# Fitting an antibody to MORN repeat-containing protein 5

The target, from Thalassiosirophycidae and possibly one domain of the protein: MDSSKNNQRPTEEQRPRSLSVENSNYTIAGIKGKYTGEINQEGKPHGSGSFVREHGGITYVGEWRDGGRVREGAYYNGGRLLGNVVWE

The starting antibody, heavy and light variable domains: VH: EVQLVESGGGLVKPGGSLRLSCAASGFSFEFQAMHWVRQAPGKGLEWVSSIHNVGNLPYYADSVKGRFTISRDNSGNSLFLQMNSLRVEDTAVYYCARPPAIDLDFTNVKVKDNWGQGTLVTVSS VL: QSVLTQTPSASGTPGQRVTISCSGSRSIIGGNFVYWFQQFPGAAPQLLIYRNDSRPSGVPARFSGSKSDTSASLAISGLRSEDEAHYYCAAGDSSRNRYVFGGGTKVTVL

Predicted structure:
């Protein structure tokens, strides 16, 4: 939904762009690992993203809000689905 | 509030094809792995196929490999099963299912599965 | 024959304990989480037990699960007429990239 192309529609200000990182070090709920996905302005996971634990190979893929996992996601190990997750 | 609604079942001759659809609502479909499970009349449940939410990686039961193709359209919240070279033994009610969630880290998760009501496929001359 | 083997039927009177077994290989039962599903006539299945022995919210405590390396069990204590249904065990089989269901057990309340 970006612009632009570029004949204007009125007054709408420049739309904010999503920020993202790739394979970046994070600690999530006390677990160290690598996060890939969208972040908020404070650099916290926010939007769609994945987190690979430093040890054990477990990967979470799902939705994030302000550094926390929300709504729905899934856990994997070595490409094998461990299960879906629905956060309370 | 979560709904899974299957469609596309019907009567088909052996060797024919059908495409099943499953419309999903009430959850973030794109972040959930999904299954097709079938049940022949008067028989038990049989897993048919799964598709992950990452990479759209498909998996199939041996009895359907090479004949069935699972796919998904995340923007349209839809799951599909293309069934080719149908056989009489494929006759069943086909369910679209969201498999149960797991709790890995003693976190606040809901453990919930969801199933549609099924669509009947009959393969007969 | 199913990869997961269940007795086809079990019965009891109200108040009794009924146990359903699910047998399989060590690589399937021992190496994977076992799930149990309840299916009433004319309805889709519903999850009853996950991760071998855990109950989802809303499932009564009279349902319990357990597992060994080659067997899983579902027990119904205090059997009620509303427990009359088919029960299926299920597990992933990561060595063959598949899921499997047991053949099902019809529980009859006498």
């Amino acid at each position: 939904m970006d612009s632009s192309k570029n004949n204007q529609r009125p007054t709408e200000e420049q739309r904010p762009r999503s920020l993202s990182v790739e394979n970046s070090n994070y600690t999530i709920a006390g677990i160290k690992g690598k996060y890939t996905g969208e972040i908020n302005q404070e650099g916290k996971p926010h939007g769609s993203g994945s987190f690979v634990r430093e040890h054990g190979g477990i990967t979470y893929v799902g939705e994030w809000r302000d550094g926390g996992r929300v709504r729905e996601g899934a856990y994997y190990n070595g490409g094998r689905l461990l299960g879906n997750v629905v956060w309370e | 509030e979560v709904q899974l609604v299957e469609s596309g079942g019907g009567l088909v001759k052996p060797g024919g094809s059908l495409r099943l659809s499953c419309a999903a609502s009430g959850f973030s479909f794109e972040f959930q792995a999904m299954h097709w499970v079938r049940q022949a009349p008067g028989k038990g449940l049989e897993w048919v196929s799964s598709i992950h939410n990452v990479g759209n990686l498909p998996y199939y039961a041996d009895s359907v490999k090479g004949r069935f193709t699972i796919s998904r359209d995340n923007s349209g919240n839809s799951l599909f099963l293309q069934m080719n070279s149908l056989r009489v033994e494929d006759t069943a009610v086909y369910y679209c299912a969201r498999p149960p969630a797991i709790d890995l880290d003693f976190t606040n998760v809901k453990v919930k599965d969801n199933w549609g009501q099924g669509t009947l496929v009959t393969v007969s001359s | 024959q199913s990869v997961l083997t269940q007795t086809p039927s079990a019965s009891g009177t109200p108040g009794q304990r009924v146990t359903i077994s699910c047998s399989g290989s060590r690589s399937i039962i021992g190496g994977n989480f076992v799930y149990w599903f309840q299916q009433f006539p004319g309805a889709a299945p519903q999850l009853l037990i996950y991760r071998n022995d855990s109950r989802p919210s809303g499932v009564p405590a009279r349902f319990s699960g357990s597992k060994s390396d080659t067997s899983a069990s579902l027990a119904i204590s205090g059997l009620r007429s509303e427990d009359e249904a088919h029960y299926y065990c299920a597990a992933g089989d990561s060595s063959r990239n598949r899921y499997v269901f047991g053949g099902g057990t019809k529980v009859t309340v006498l």

The site is mostly strand, covering target S48, R53, V61–E63, E72–Y76 and R80–V86, with I58, G78, G79, W87 and E88 in loops. Numbering is sequential along each chain. All structures and binding outcomes here are computed, and none is measured. The starting antibody is the first running best.

## Design 1: heavy F27L + I102A + D105W

Heavy F27 rests on target E72, and heavy I102 on target Y75, L82 and G83. Heavy D105 forms salt bridges with target R53 and R69. Is this variant predicted to bind less or more avidly than the running best?

Less avidly. It has no reliable pose, though lost charge pairing and a shortened hydrophobic side chain are plausible costs.

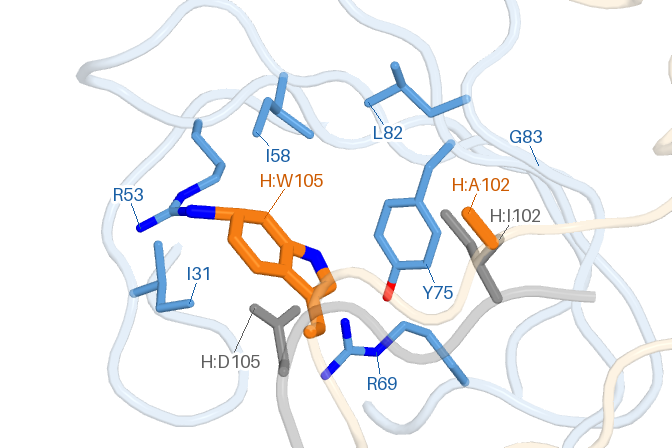
Heavy D105W + I102A near target R53, R69, Y75 and L82, with old side chains gray, new ones orange and target residues blue. These views use one predicted model apiece and draw its polar contacts as dashes; the discussion ignores those that don't recur across predictions.

## Design 2: heavy F27Y + S28Q + F31L

Heavy F27 touches target E72, and heavy S28 hydrogen-bonds to it. Heavy F31 covers target S48, G62, E63 and E72. Is this variant worth synthesizing for tighter binding?

No, it is predicted to bind worse. Its placement is uncertain, but leucine may cover that patch less well than a flat ring.

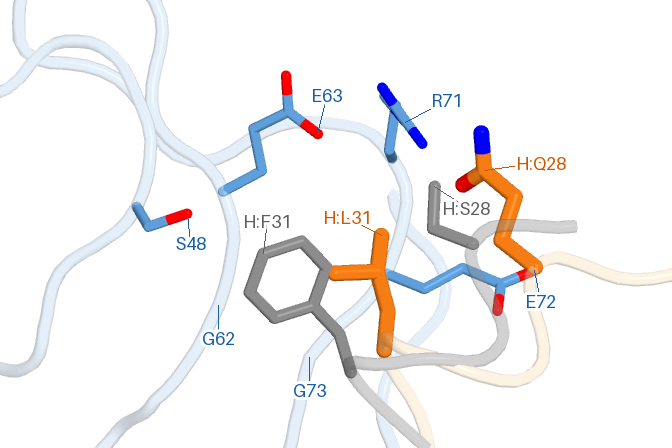
Heavy F31L + S28Q near target G62, E63 and E72.

## Design 3: heavy S28T + I102L + T107P

Heavy S28 bonds to target E72, heavy I102 lies on target Y75, L82 and G83, and heavy T107 meets target W87. How would these replacements change the interaction?

They are expected to weaken it. No dependable pose shows why, although proline could constrain the loop awkwardly.

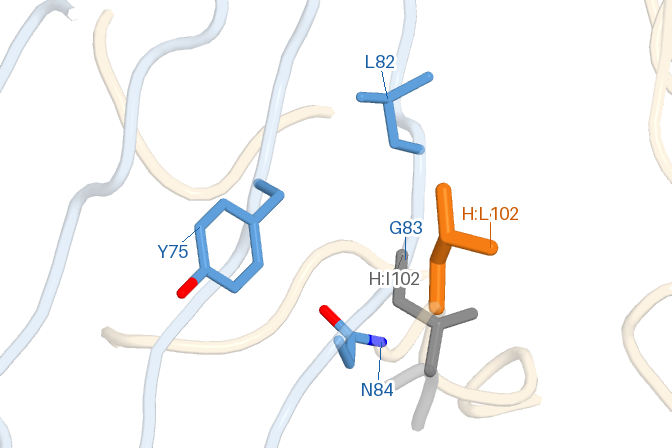
Heavy I102L near target Y75, L82 and G83.

## Design 4: heavy F31G + Q32R + L104V

Heavy F31 covers the target's G62 patch, heavy Q32 bonds to the backbone of target G73 and V85, and heavy L104 touches target I58 and Y75. What do these replacements do to predicted affinity?

They lower it, and the pose is unresolved. Glycine and valine both remove packing surface, which may contribute.

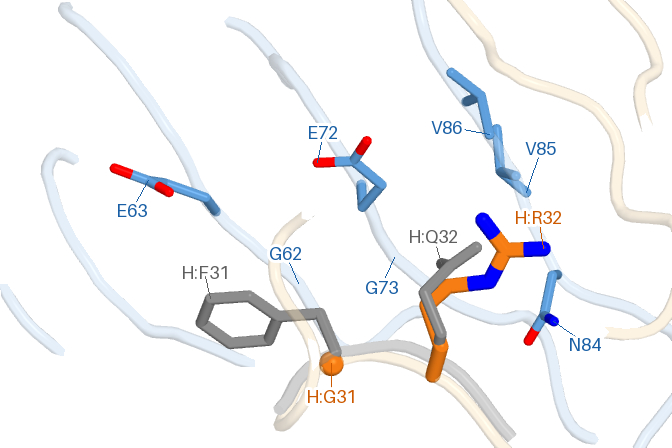
Heavy F31G + Q32R, overlaid on the earlier pose, near target G62, E72 and G73.

## Design 5: heavy F27M + A101R + T107V

Heavy F27, A101 and T107 lie against target E72, V85 and W87, respectively. Is predicted binding less or more avid with these replacements?

Less avid. The model cannot place this variant firmly. Arginine may be too bulky where alanine sits against the target strand.

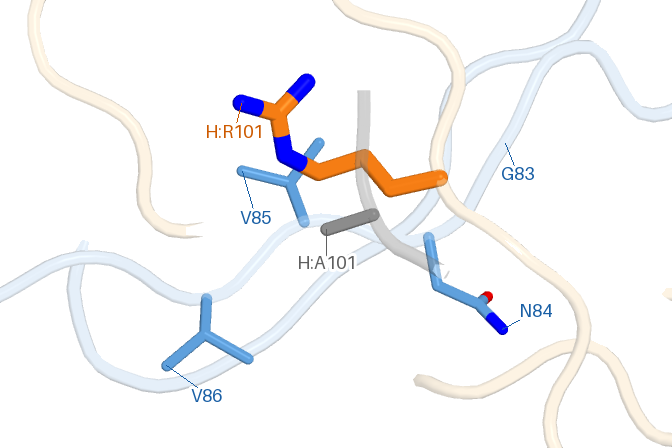
Heavy A101R near target G83, N84 and V85.

## Design 6: heavy F31Y + P100I + N108T

Heavy F31 sits over target G62 and its neighbors, heavy P100 grazes target N84, and heavy N108 pairs backbones with target E88. Does this variant merit synthesis for tighter binding?

No, modelled binding is worse. With no trustworthy pose, the cause stays open.

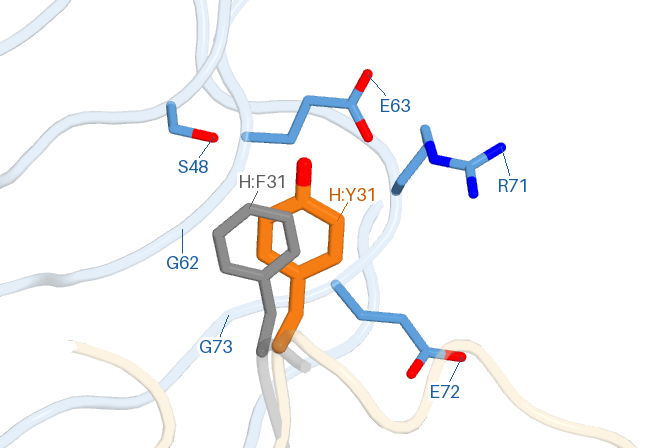
Heavy F31Y near target S48, G62 and E63.

## Design 7: heavy S28R + N53H + P99L

Heavy S28 hydrogen-bonds to target E72, heavy N53 does so to target Y76, and heavy P99 brushes target N84. How would the interaction change?

It is predicted to strengthen, making this the running best. Heavy R28 forms a salt bridge with target E63 and keeps the backbone bond to E72, despite the like charge of target R71 nearby. Heavy H53 retains the bonds to target Y76 and adds packing on V61, while heavy L99 still makes little contact. The new charge pair and packing probably help, but their shares are unknown.

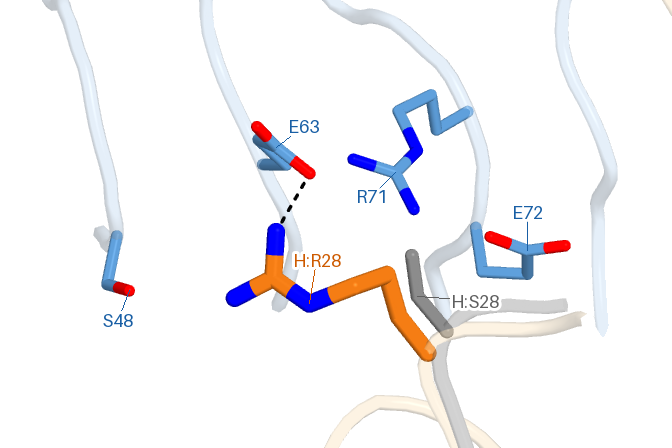
Heavy S28R near target E63, R71 and E72.

## Design 8: heavy R28K + L99K + L104F

Heavy R28 pairs with target E63, heavy L99 skims target N84, and heavy L104 rests on target Y75. What happens to computed affinity?

It drops sharply, with no credible pose. Keeping a positive charge at heavy 28 does not protect this combination, though either other replacement could be responsible.

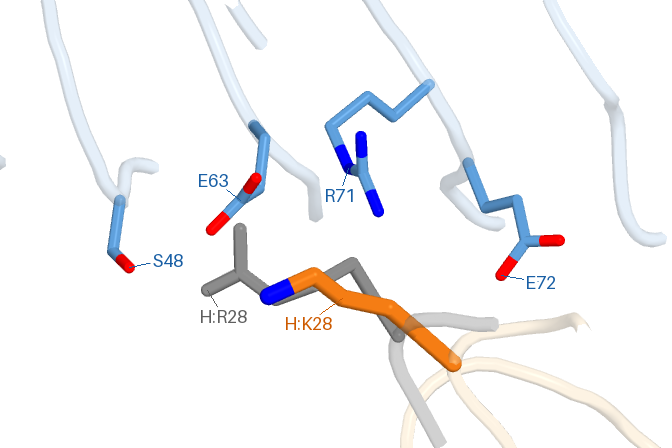
Heavy R28K near target E63, R71 and E72.

## Design 9: heavy F31L + P100T + K112Y

Heavy F31 still covers the target's G62 patch, heavy P100 grazes target N84, and heavy K112 touches target V86. Should this variant bind less or more avidly?

Much less avidly, the model predicts. Contacts cannot be assigned, but F31L again appears in a weaker design, consistent with a preference for phenylalanine.

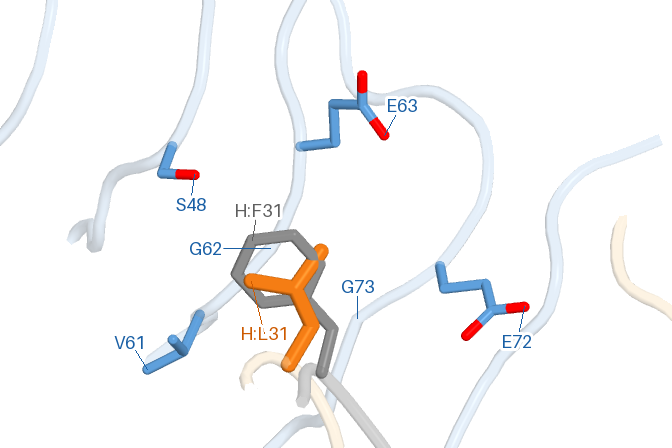
Heavy F31L near target S48, G62 and E63.

## Design 10: heavy H52K + heavy F106Y + light S94R

Heavy H52 lies on target Y76, and heavy F106 on target Y75 and W87. Light S94 just reaches target R80. Is this one worth making for tighter binding?

No, predicted binding is far worse. The pose is unsettled, though light R94 might repel target R80.

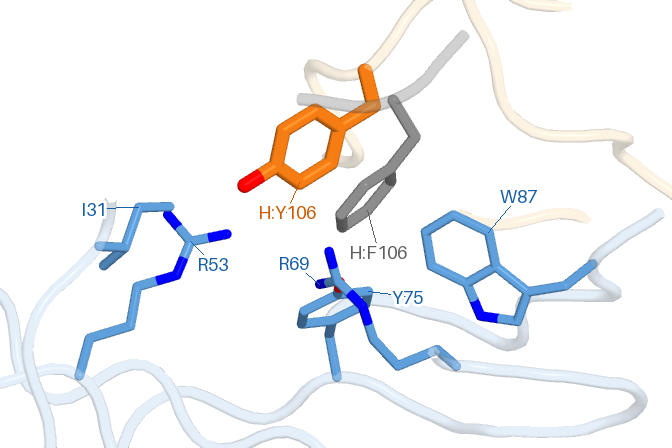
Heavy F106Y, overlaid on the earlier pose, near target Y75 and W87.

## Design 11: heavy Q32M + H53I + A101V

Heavy Q32 bonds to the backbone of target G73, heavy H53 engages target V61 and Y76, and heavy A101 sits against target G83 and N84. How would the interaction respond?

It is expected to weaken. No firm pose emerges. Isoleucine cannot make side-chain hydrogen bonds, and valine may crowd the strand.

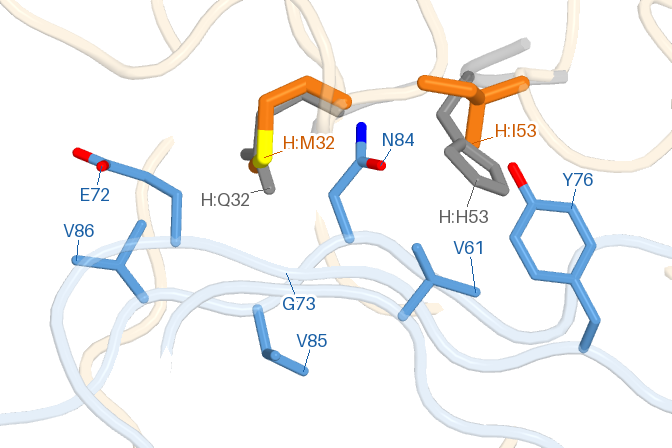
Heavy Q32M + H53I near target V61, G73 and Y76.

## Design 12: heavy R98H + heavy K110S + light S95G

Heavy R98 forms a salt bridge with target E72. Heavy K110 pairs backbones with target V86 and touches E88, while light S95 has no consistent contact. What do these replacements do to modelled affinity?

They lower it greatly, leaving the placement uncertain. Removing positive charges beside target glutamates is a plausible reason.

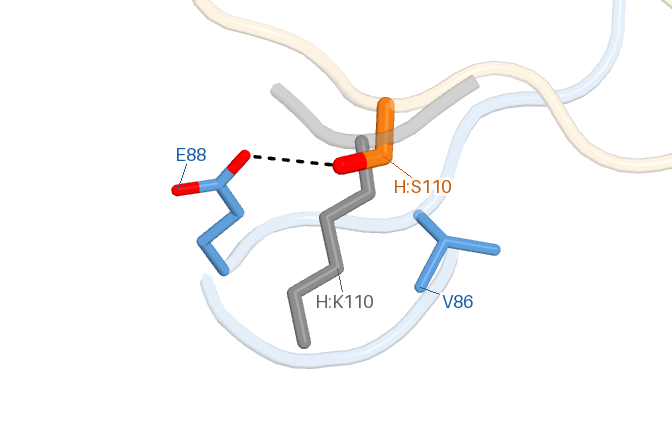
Heavy K110S near target V86 and E88.

## Design 13: heavy F31Y + P100K + A101S

Heavy F31 lies over the target's G62 patch, heavy P100 brushes target N84, and heavy A101 pairs backbones with that residue. Is this variant expected to bind less or more avidly?

Less avidly. Without a reliable pose, the added polar groups are only suspects.

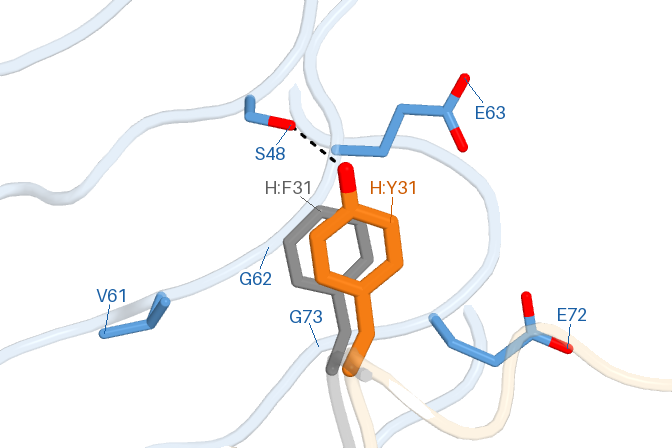
Heavy F31Y near target G62, E63 and E72.

## Design 14: heavy Q32L + A33V + A101G

Heavy Q32 touches target E72 and N84 and bonds to the backbone of G73. Heavy A33 rests on target L81, and heavy A101 on target G83 and N84. Would synthesis be worthwhile for tighter binding?

Yes, predicted binding is far better, and this becomes the running best. Heavy L32 trades the hydrogen bond for packing on target G73, and heavy V33 extends to target Y76. Heavy G101 keeps the backbone bond to target N84, while heavy Y59 and I102 gain contact with target L81. Fuller packing in CDR-H1, with less bulk against the strand, may let the loops seat better.

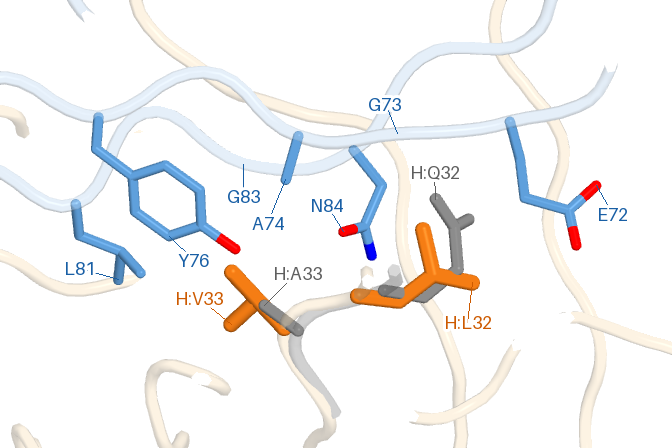
Heavy Q32L + A33V near target G73, Y76, L81 and N84.

## Design 15: heavy H52G + L57N + D103F

Heavy H52 rests on target Y76, and heavy L57 grazes target G78. Heavy D103 forms a salt bridge with target R80 and touches L82. How would these replacements alter the interaction?

They strengthen it in the model, giving a new running best. Heavy G52 makes only faint contact, heavy N57 settles on target G79 and L81, and heavy F103 lies on target L82 without the salt bridge. A ring probably suits that leucine, and glycine may make room for neighbors, but neither is tested alone.

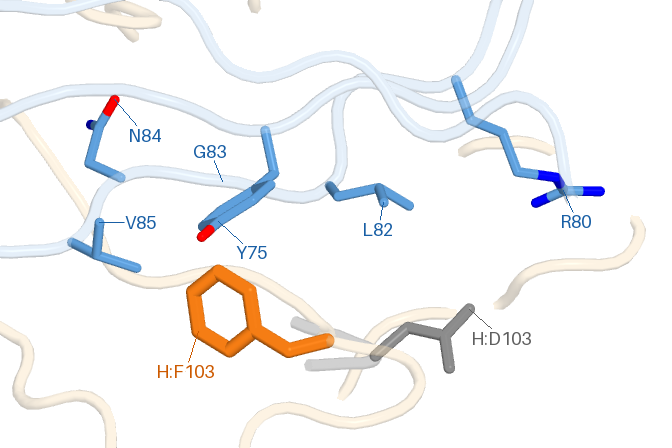
Heavy D103F near target R80 and L82.

## Design 16: heavy V33A + heavy G101A + light S94D

Heavy V33 contacts target Y76 and L81, heavy G101 skims target L82–N84, and light S94 grazes target R80. What happens to predicted affinity?

It falls. Light D94 gains a salt bridge with target R80, and heavy A101 packs against target G83 and bonds to N84. However, heavy A33 no longer reaches target Y76, and heavy N57 and F106 lose target L81 and I58, respectively. The lost packing may outweigh the gains.

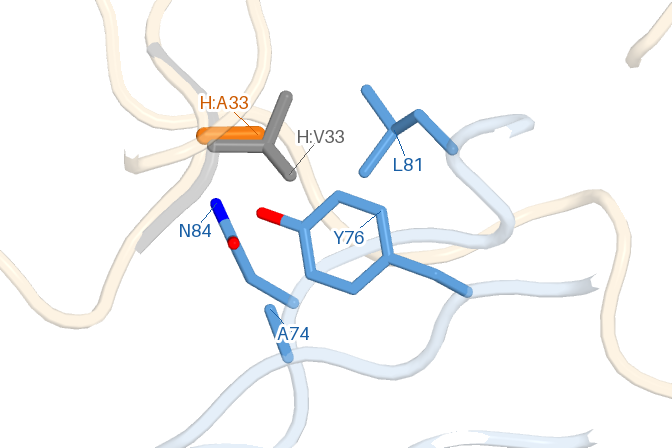
Heavy V33A near target Y76, L81 and N84.

## What the target wants

The overall best is design 15, which also carries the replacements of designs 7 and 14. It is predicted to bind far better than the start, with a confidently modelled interface.

Its sequences: VH: EVQLVESGGGLVKPGGSLRLSCAASGFRFEFLVMHWVRQAPGKGLEWVSSIGHVGNNPYYADSVKGRFTISRDNSGNSLFLQMNSLRVEDTAVYYCARLPGIFLDFTNVKVKDNWGQGTLVTVSS VL: QSVLTQTPSASGTPGQRVTISCSGSRSIIGGNFVYWFQQFPGAAPQLLIYRNDSRPSGVPARFSGSKSDTSASLAISGLRSEDEAHYYCAAGDSSRNRYVFGGGTKVTVL

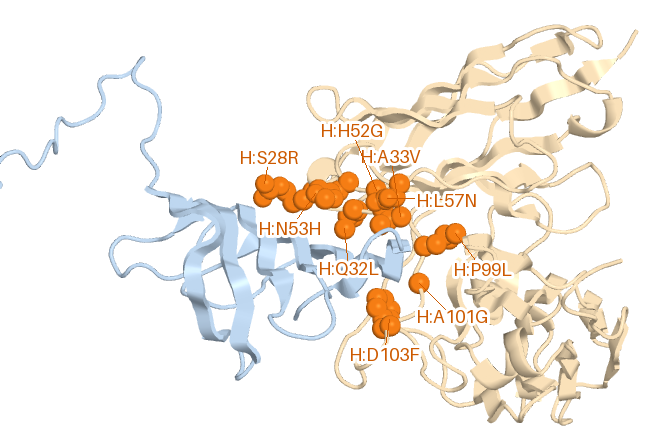
The whole final complex, with the target pale blue, the antibody pale orange and side chains that differ from the start as orange spheres.

The predictions favor positive side chains facing the target's glutamates: heavy R28 at E63, R98 at E72 and K110 at E88. They favor hydrophobic cover from heavy F31 over target G62, heavy L32 over target G73, and heavy V33 over target Y76 and L81. Heavy F103, F106 and V109 extend that cover to target L82, Y75 and W87. Heavy H53 offers target Y76 both a ring and hydrogen bonds, and backbone bonds hold target N84 and V86.

The predictions argue against replacing heavy F31 or enlarging heavy 101, where glycine appears to fit best. Salt bridges to target R80 look dispensable beside good packing. Because every design combines replacements, each single-position preference remains an inference.